User: Which surface of the target does this minibinder cover?

The target is Peptidoglycan-binding LysM, from Cellvibrionaceae: MLEFSIKPRLCVLSAGEEVCRDTLEVRWSADRARSLCLYRADDDQPLRCWEQATKGSFNFELSARATTRFQLREQGAGEPLGQQDFRVVHEERKYRHPRRNPWSFF

The starting binder has 71 residues: DEDFFERLVLYFQQFEQQHEEQLGPFRERIRREFKQFFRELQQQDFDEEQEQEIEQMFQQFLQRILRQFLQ

Reply: The three-helix binder lies across strands and neighboring loops, mainly using its first two helices. The target offers a hydrophobic patch at Leu10 and Val12, accessible backbone at Arg9 and Leu10, and charged side chains including Lys7, Arg9, Glu17, Asp22, Arg87 and Glu91. Every structure here is predicted, and every binding outcome is computed from those interfaces rather than measured. Each trial is compared with the best design so far, called the parent sequence.

User: What happens with Lys35Ser, in the binder's second helix?

Reply: Predicted affinity is lower. Lys35 hydrogen-bonds to target Ser14 and forms a salt bridge with target Glu17, whereas the serine variant cannot be placed reliably. Serine probably lacks the reach and charge to serve both partners, and lysine stays.

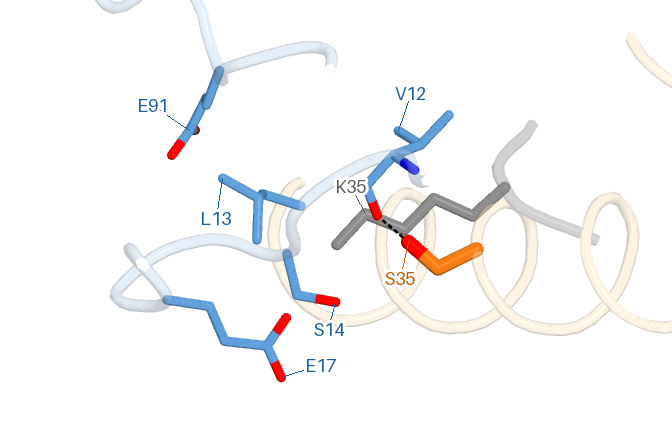
Lys35Ser near target Val12, Ser14 and Glu17, with the old side chain gray, the new one orange and target residues blue. These views use one predicted model apiece and draw its polar contacts as dashes; the text follows the consensus of the predictions, so the two can differ.

User: And Glu2Tyr, in the binder's opening loop?

Reply: Predicted affinity is about the same. Neither glutamate nor tyrosine holds a consistent contact with the target, although the binder shifts position. The edit is not kept.

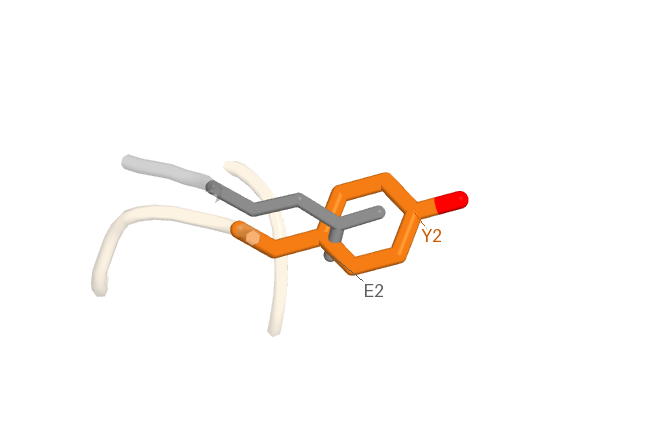
Glu2Tyr, with the old binder laid onto the new pose and no target residue near enough to draw.

User: What does Phe38Leu do in the second helix?

Reply: It is predicted to strengthen binding greatly, and it enters the parent sequence. Phenylalanine rests against target Leu10 and Val12, while leucine only grazes them. Elsewhere, binder Asp3 gains packing against target Arg9, and binder Val9 against target Leu10. The smaller hydrophobic side chain may let the surrounding interface settle more closely.

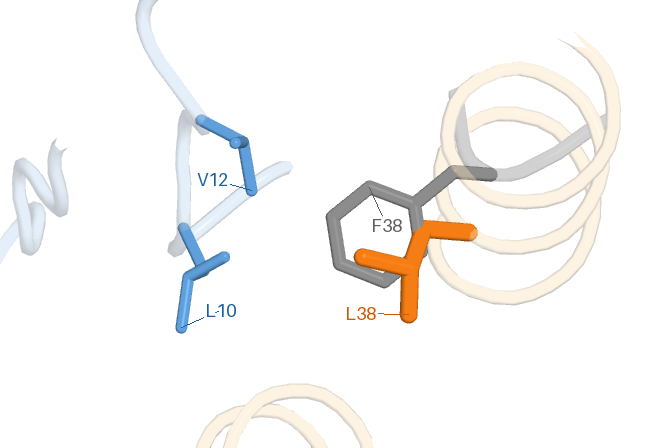
Phe38Leu beside target Leu10 and Val12.

User: How about Gln42Trp, one turn along that helix?

Reply: This variant is far less likely to bind, by the model, and is dropped. Gln42 lies against target Pro8 and Leu10 and hydrogen-bonds to the backbone of target Arg9 and Leu10. With tryptophan, no dependable arrangement emerges. Its bulky ring presumably cannot reproduce the bonds of glutamine's amide, which can both donate and accept.

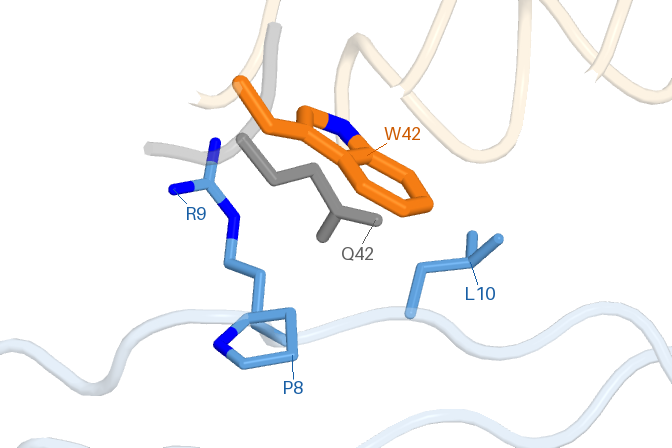
Gln42Trp laid onto the earlier pose, beside target Pro8, Arg9 and Leu10.

User: What comes of Asp3Ser in the opening loop?

Reply: The edit is computed to be unfavorable, so aspartate remains. Asp3 packs against target Arg9 and pairs with its charge, while serine finds no lasting partner. The binder also moves, and its Val9 loses contact with target Leu10. The salt bridge may help tether this end of the binder.

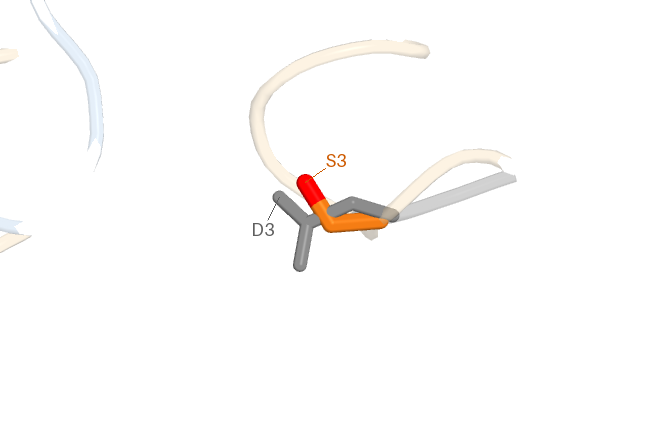
Asp3Ser, with the old binder placed on the new pose and no target residue within drawing range.

User: What if Arg31Tyr and Gln42Tyr are made together in the second helix?

Reply: Predicted affinity is much lower, and neither is kept. In the parent sequence, Arg31 packs and forms a salt bridge with target Glu91 and bonds to the backbone of target Glu92, while Gln42 holds the backbone of target Arg9 and Leu10. The variant has no trustworthy placement, and this trial cannot divide the blame between its edits.

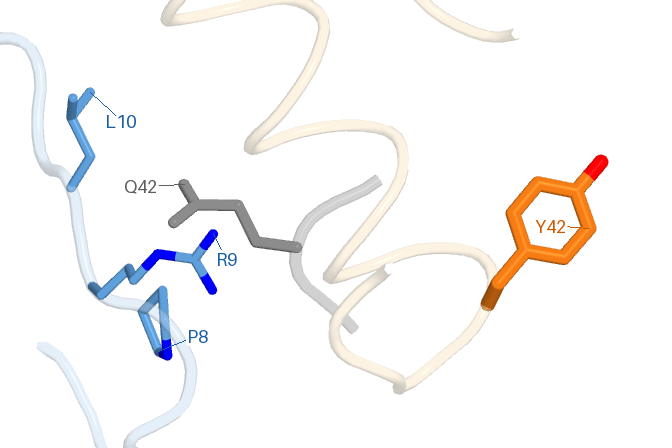
Gln42Tyr superimposed on the earlier pose, with target Pro8, Arg9 and Leu10.

User: How does Glu20Lys fare in the first helix?

Reply: Binding is predicted to be essentially unchanged. Glutamate's hydrogen bond to target His97 disappears, and lysine makes no regular contact in its place. That bond seems to contribute little, and the parent sequence stands.

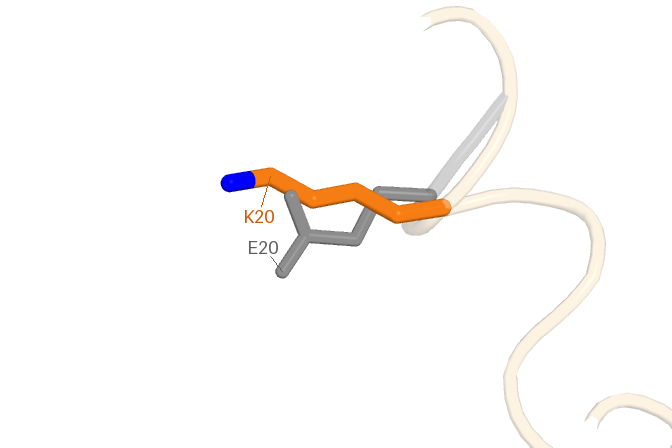
Glu20Lys, with the old binder overlaid on the new pose and no target residue close enough to show.

User: And Gln42Leu?

Reply: It is predicted to weaken binding sharply and is set aside. Glutamine's packing and backbone bonds give way to an uncertain pose. Leucine is similar in size but has no side-chain hydrogen-bonding groups, which suggests that bulk alone does not explain the tryptophan result.

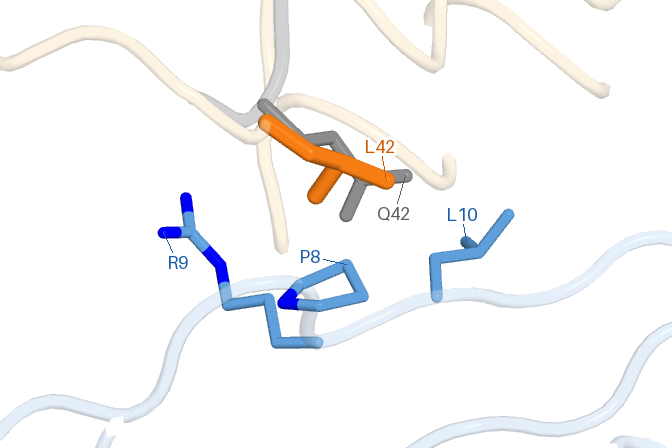
Gln42Leu on the earlier pose, next to target Pro8, Arg9 and Leu10.

User: What about Arg31Phe with Gln42Lys?

Reply: The pair is computed to be highly unfavorable and is discarded. It replaces both the arginine that pairs with target Glu91 and the glutamine that bonds to the target backbone, leaving no reliable complex. Lysine can donate hydrogen bonds but cannot accept them, so it may be a poor substitute for an amide, though its effect is not isolated here.

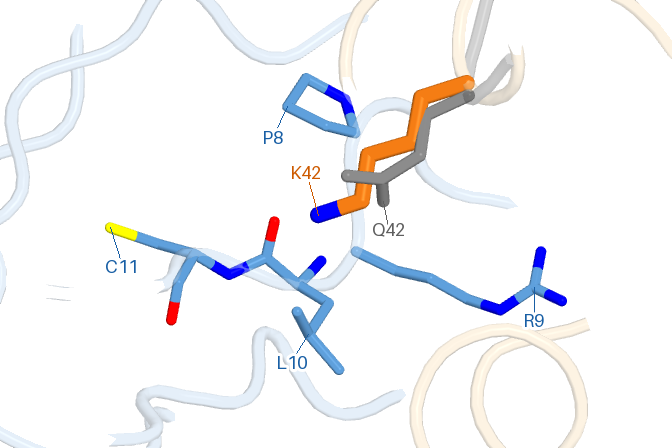
Gln42Lys laid onto the earlier pose, with target Pro8, Arg9, Leu10 and Cys11.

User: What follows from Gln13Phe in the first helix plus Gln43Met in the second?

Reply: Predicted affinity is higher, and both edits join the parent sequence. Gln13 only brushes target Val89, His90 and Glu92, whereas phenylalanine packs against target Glu91 and Tyr95. Methionine turns Gln43's glancing contact with target Lys7 and Pro8 into real packing.

The pose also shifts: binder Val9 trades target Leu10 for Val12, binder Gln17 meets target Tyr95, and binder Glu55 meets target Phe106. Better nonpolar coverage plausibly helps, since even charged residues offer carbon chains to pack against, but neither edit can be credited alone.

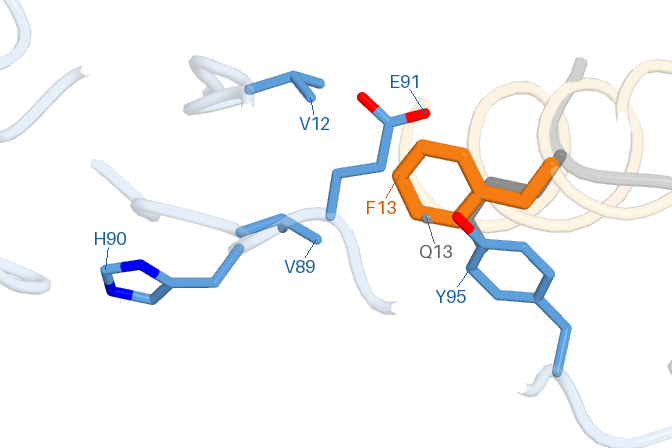
Gln13Phe among target Val12, Val89, His90, Glu91 and Tyr95, with the old binder laid onto the new pose.

User: What is the effect of Arg32Gln in the second helix?

Reply: It is computed to be neutral and is not adopted. Arginine has no stable target partner, and glutamine merely skims target Ser14 and Glu17. Binder Gln17 loses its packing with target Tyr95 at no evident cost.

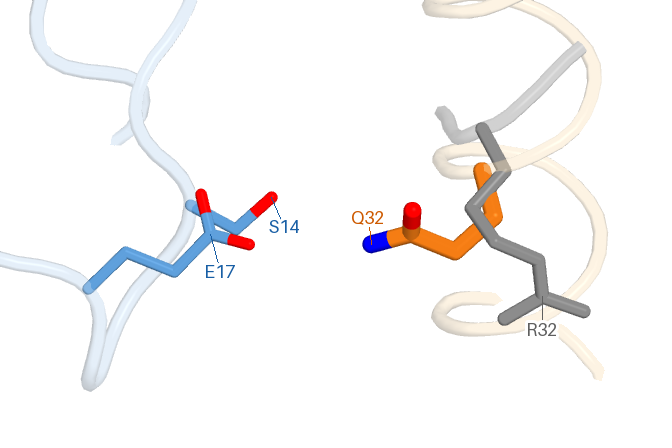
Arg32Gln near target Ser14 and Glu17.

User: How does Asp3Thr turn out?

Reply: By the model, this design is less likely to bind, so Asp3 stays. The salt bridge to target Arg9 is lost, threonine makes no steady replacement contact, and binder Gln17 stops packing against target Tyr95. Serine and threonine are both polar but neutral, so negative charge appears to be what matters here.

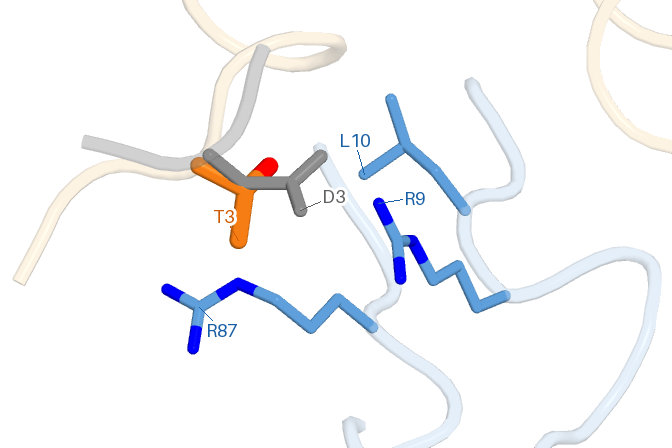
Asp3Thr with target Arg9, Leu10 and Arg87.

User: And Arg31Gln?

Reply: This edit is computed to be favorable and is carried forward. Arginine's packing and salt bridge with target Glu91 are replaced by glutamine's hydrogen bonds to target Ser14 and Glu91. Binder Arg27 now forms a salt bridge with that glutamate, while binder Gln17 loosens from target Tyr95. The benefit may come from adding hydrogen bonds while a neighbor takes over the charge pairing.

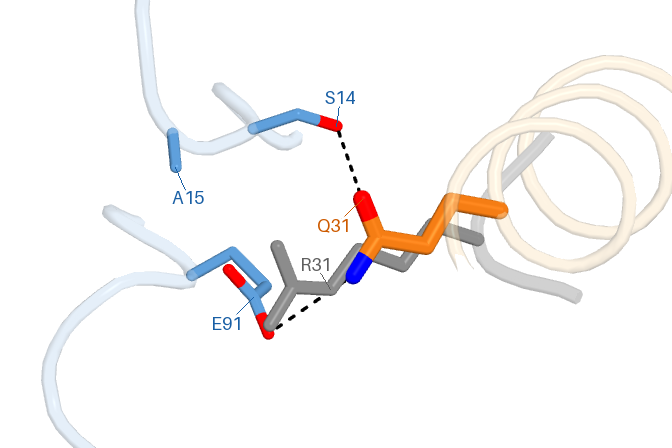
Arg31Gln beside target Ser14, Ala15 and Glu91.

User: What does Gln17Glu do in the binder's first helix?

Reply: Predicted affinity hardly moves. Glutamine only just reaches target Tyr95, and glutamate has no persistent contact, so there seems little to lose. The parent sequence is retained.

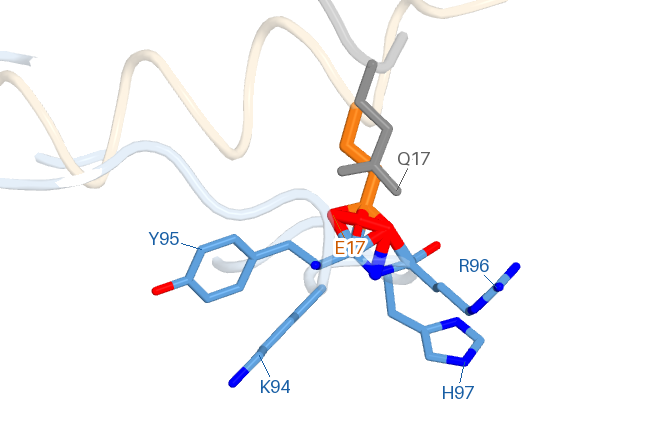
Gln17Glu near target Lys94, Tyr95, Arg96 and His97.

User: Suppose Gln17Glu is combined with Leu10Tyr in the same helix?

Reply: The variant is about as likely to bind, by the model, and is not kept. Binder Leu10 has no consistent contact, while tyrosine lies against target Val89 and His97. Binder position 17 touches target Tyr95 lightly with either side chain. The contacts do not explain why the added packing brings no gain.

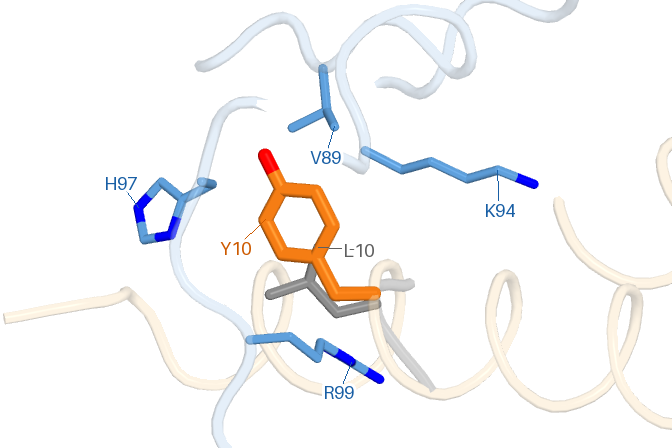
Leu10Tyr with target Val89, Lys94, His97 and Arg99.

User: And Leu10Tyr with Phe5Leu, also in the first helix?

Reply: Together they leave predicted binding much as it is, and neither is retained. Binder position 5 packs against target Arg9 as either phenylalanine or leucine, hinting that a ring is not essential. Binder Tyr10, like the leucine it replaces, has no settled contact here, and binder Arg39 loses its packing against target Asp22.

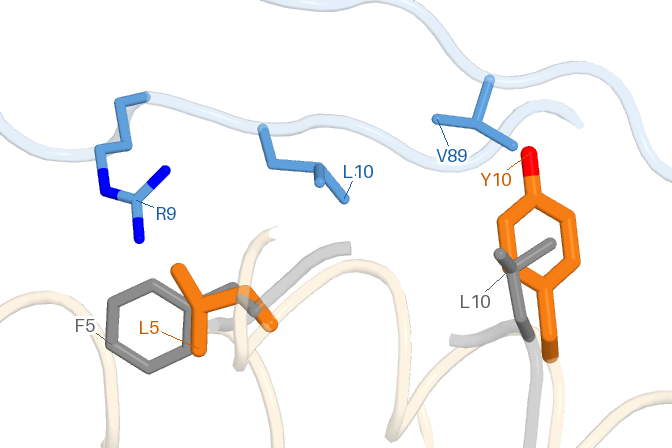
Phe5Leu and Leu10Tyr with target Arg9, Leu10 and Val89.

User: What does Leu10Tyr do alone?

Reply: Computed affinity stays level, so leucine remains. Tyrosine now leans on target Tyr95, where leucine has no regular partner. Its contacts differ across the three variants that carry it, suggesting that it has no well-defined site to fill.

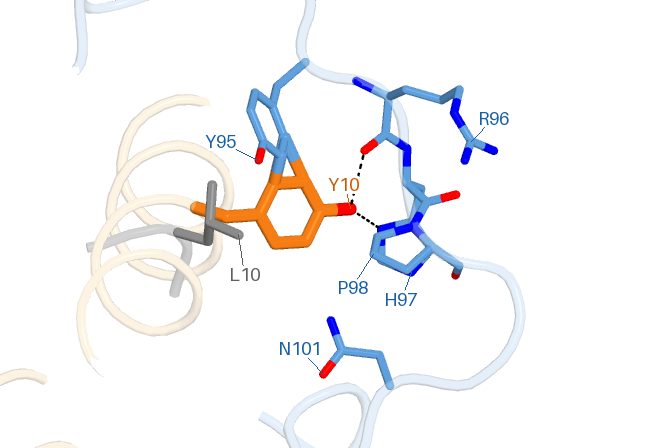
Leu10Tyr near target Tyr95, Arg96, His97, Pro98 and Asn101.

User: How about Gln42Tyr together with Glu55Phe, an edit in the third helix?

Reply: They are predicted to weaken binding greatly, and both are dropped. In the parent sequence, Gln42 bonds to the backbone of target Arg9 and Leu10, and Glu55 rests against target Phe106. The variant cannot be positioned with confidence. Glu55Phe's share is unknown, but the outcome matches every other variant lacking Gln42.

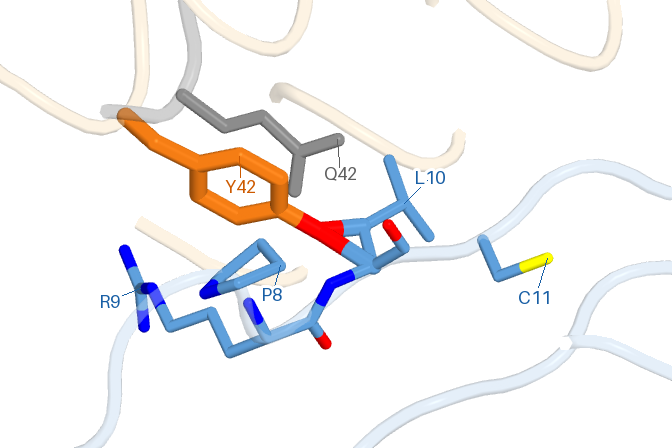
Gln42Tyr beside target Pro8, Arg9, Leu10 and Cys11.

User: What happens with Arg64Glu in the third helix?

Reply: The charge reversal is computed to make no real difference and is not kept. Neither side chain engages the target steadily, though binder Gln31 loses its hydrogen bond to target Ser14. That bond alone may therefore count for little.

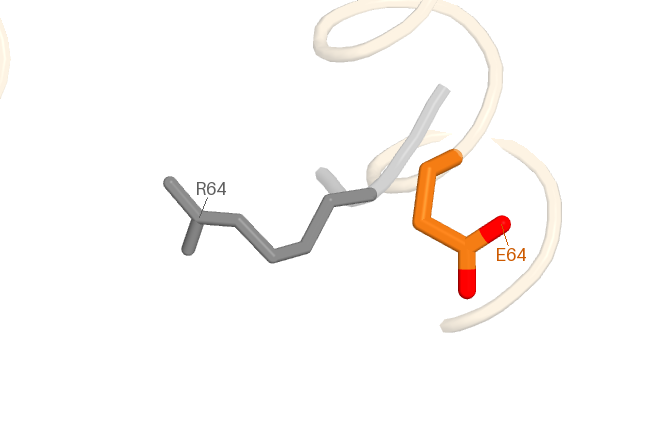
Arg64Glu, with the old binder set onto the new pose and no target residue near enough to appear.

User: Which design is best overall?

Reply: The one carrying Gln13Phe, Arg31Gln, Phe38Leu and Gln43Met. Its predicted affinity is far higher than the starting binder's, and its interface is modelled with confidence.

Its sequence is: DEDFFERLVLYFFQFEQQHEEQLGPFRERIQREFKQFLRELQMQDFDEEQEQEIEQMFQQFLQRILRQFLQ

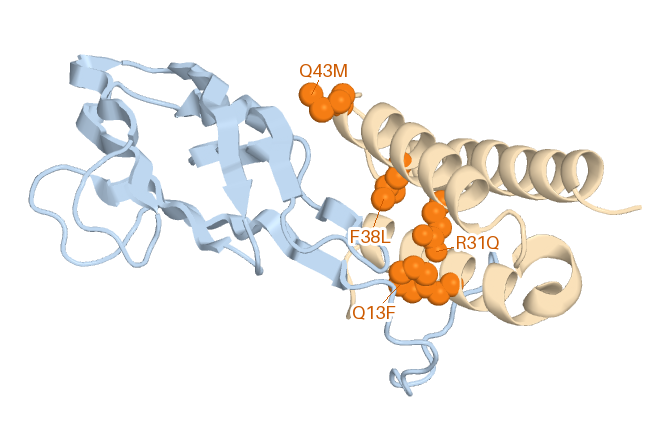
The whole final complex, with the target pale blue, the binder pale orange and side chains that differ from the start as orange spheres.

User: What does this target want from a binder?

Reply: Above all, the predictions favor glutamine at binder position 42, bonding to the backbone of target Arg9 and Leu10. They also favor matched charges: binder Asp3 with target Arg9, and binder Lys35 with target Glu17. Binder Glu6, Arg39 and Asp45 pair with target Arg87, Asp22 and Lys7 respectively, though no trial tests them.

Over target Leu10 and Val12, the predictions prefer leucine to phenylalanine at binder position 38. Nonpolar side chains at binder positions 13 and 43 are favored as a pair: in the final design, phenylalanine covers target Val12, Val89 and Glu91, and methionine covers target Lys7 and Pro8. Beside target Glu91, they favor a neutral amide at binder position 31, with binder Arg27 supplying the charge.

The predictions argue against replacing binder Gln42, or swapping binder Asp3 or Lys35 for small neutral residues. They show no gain from the edits tried at binder positions 2, 5, 10, 17, 20, 32 and 64, even where a new contact appears.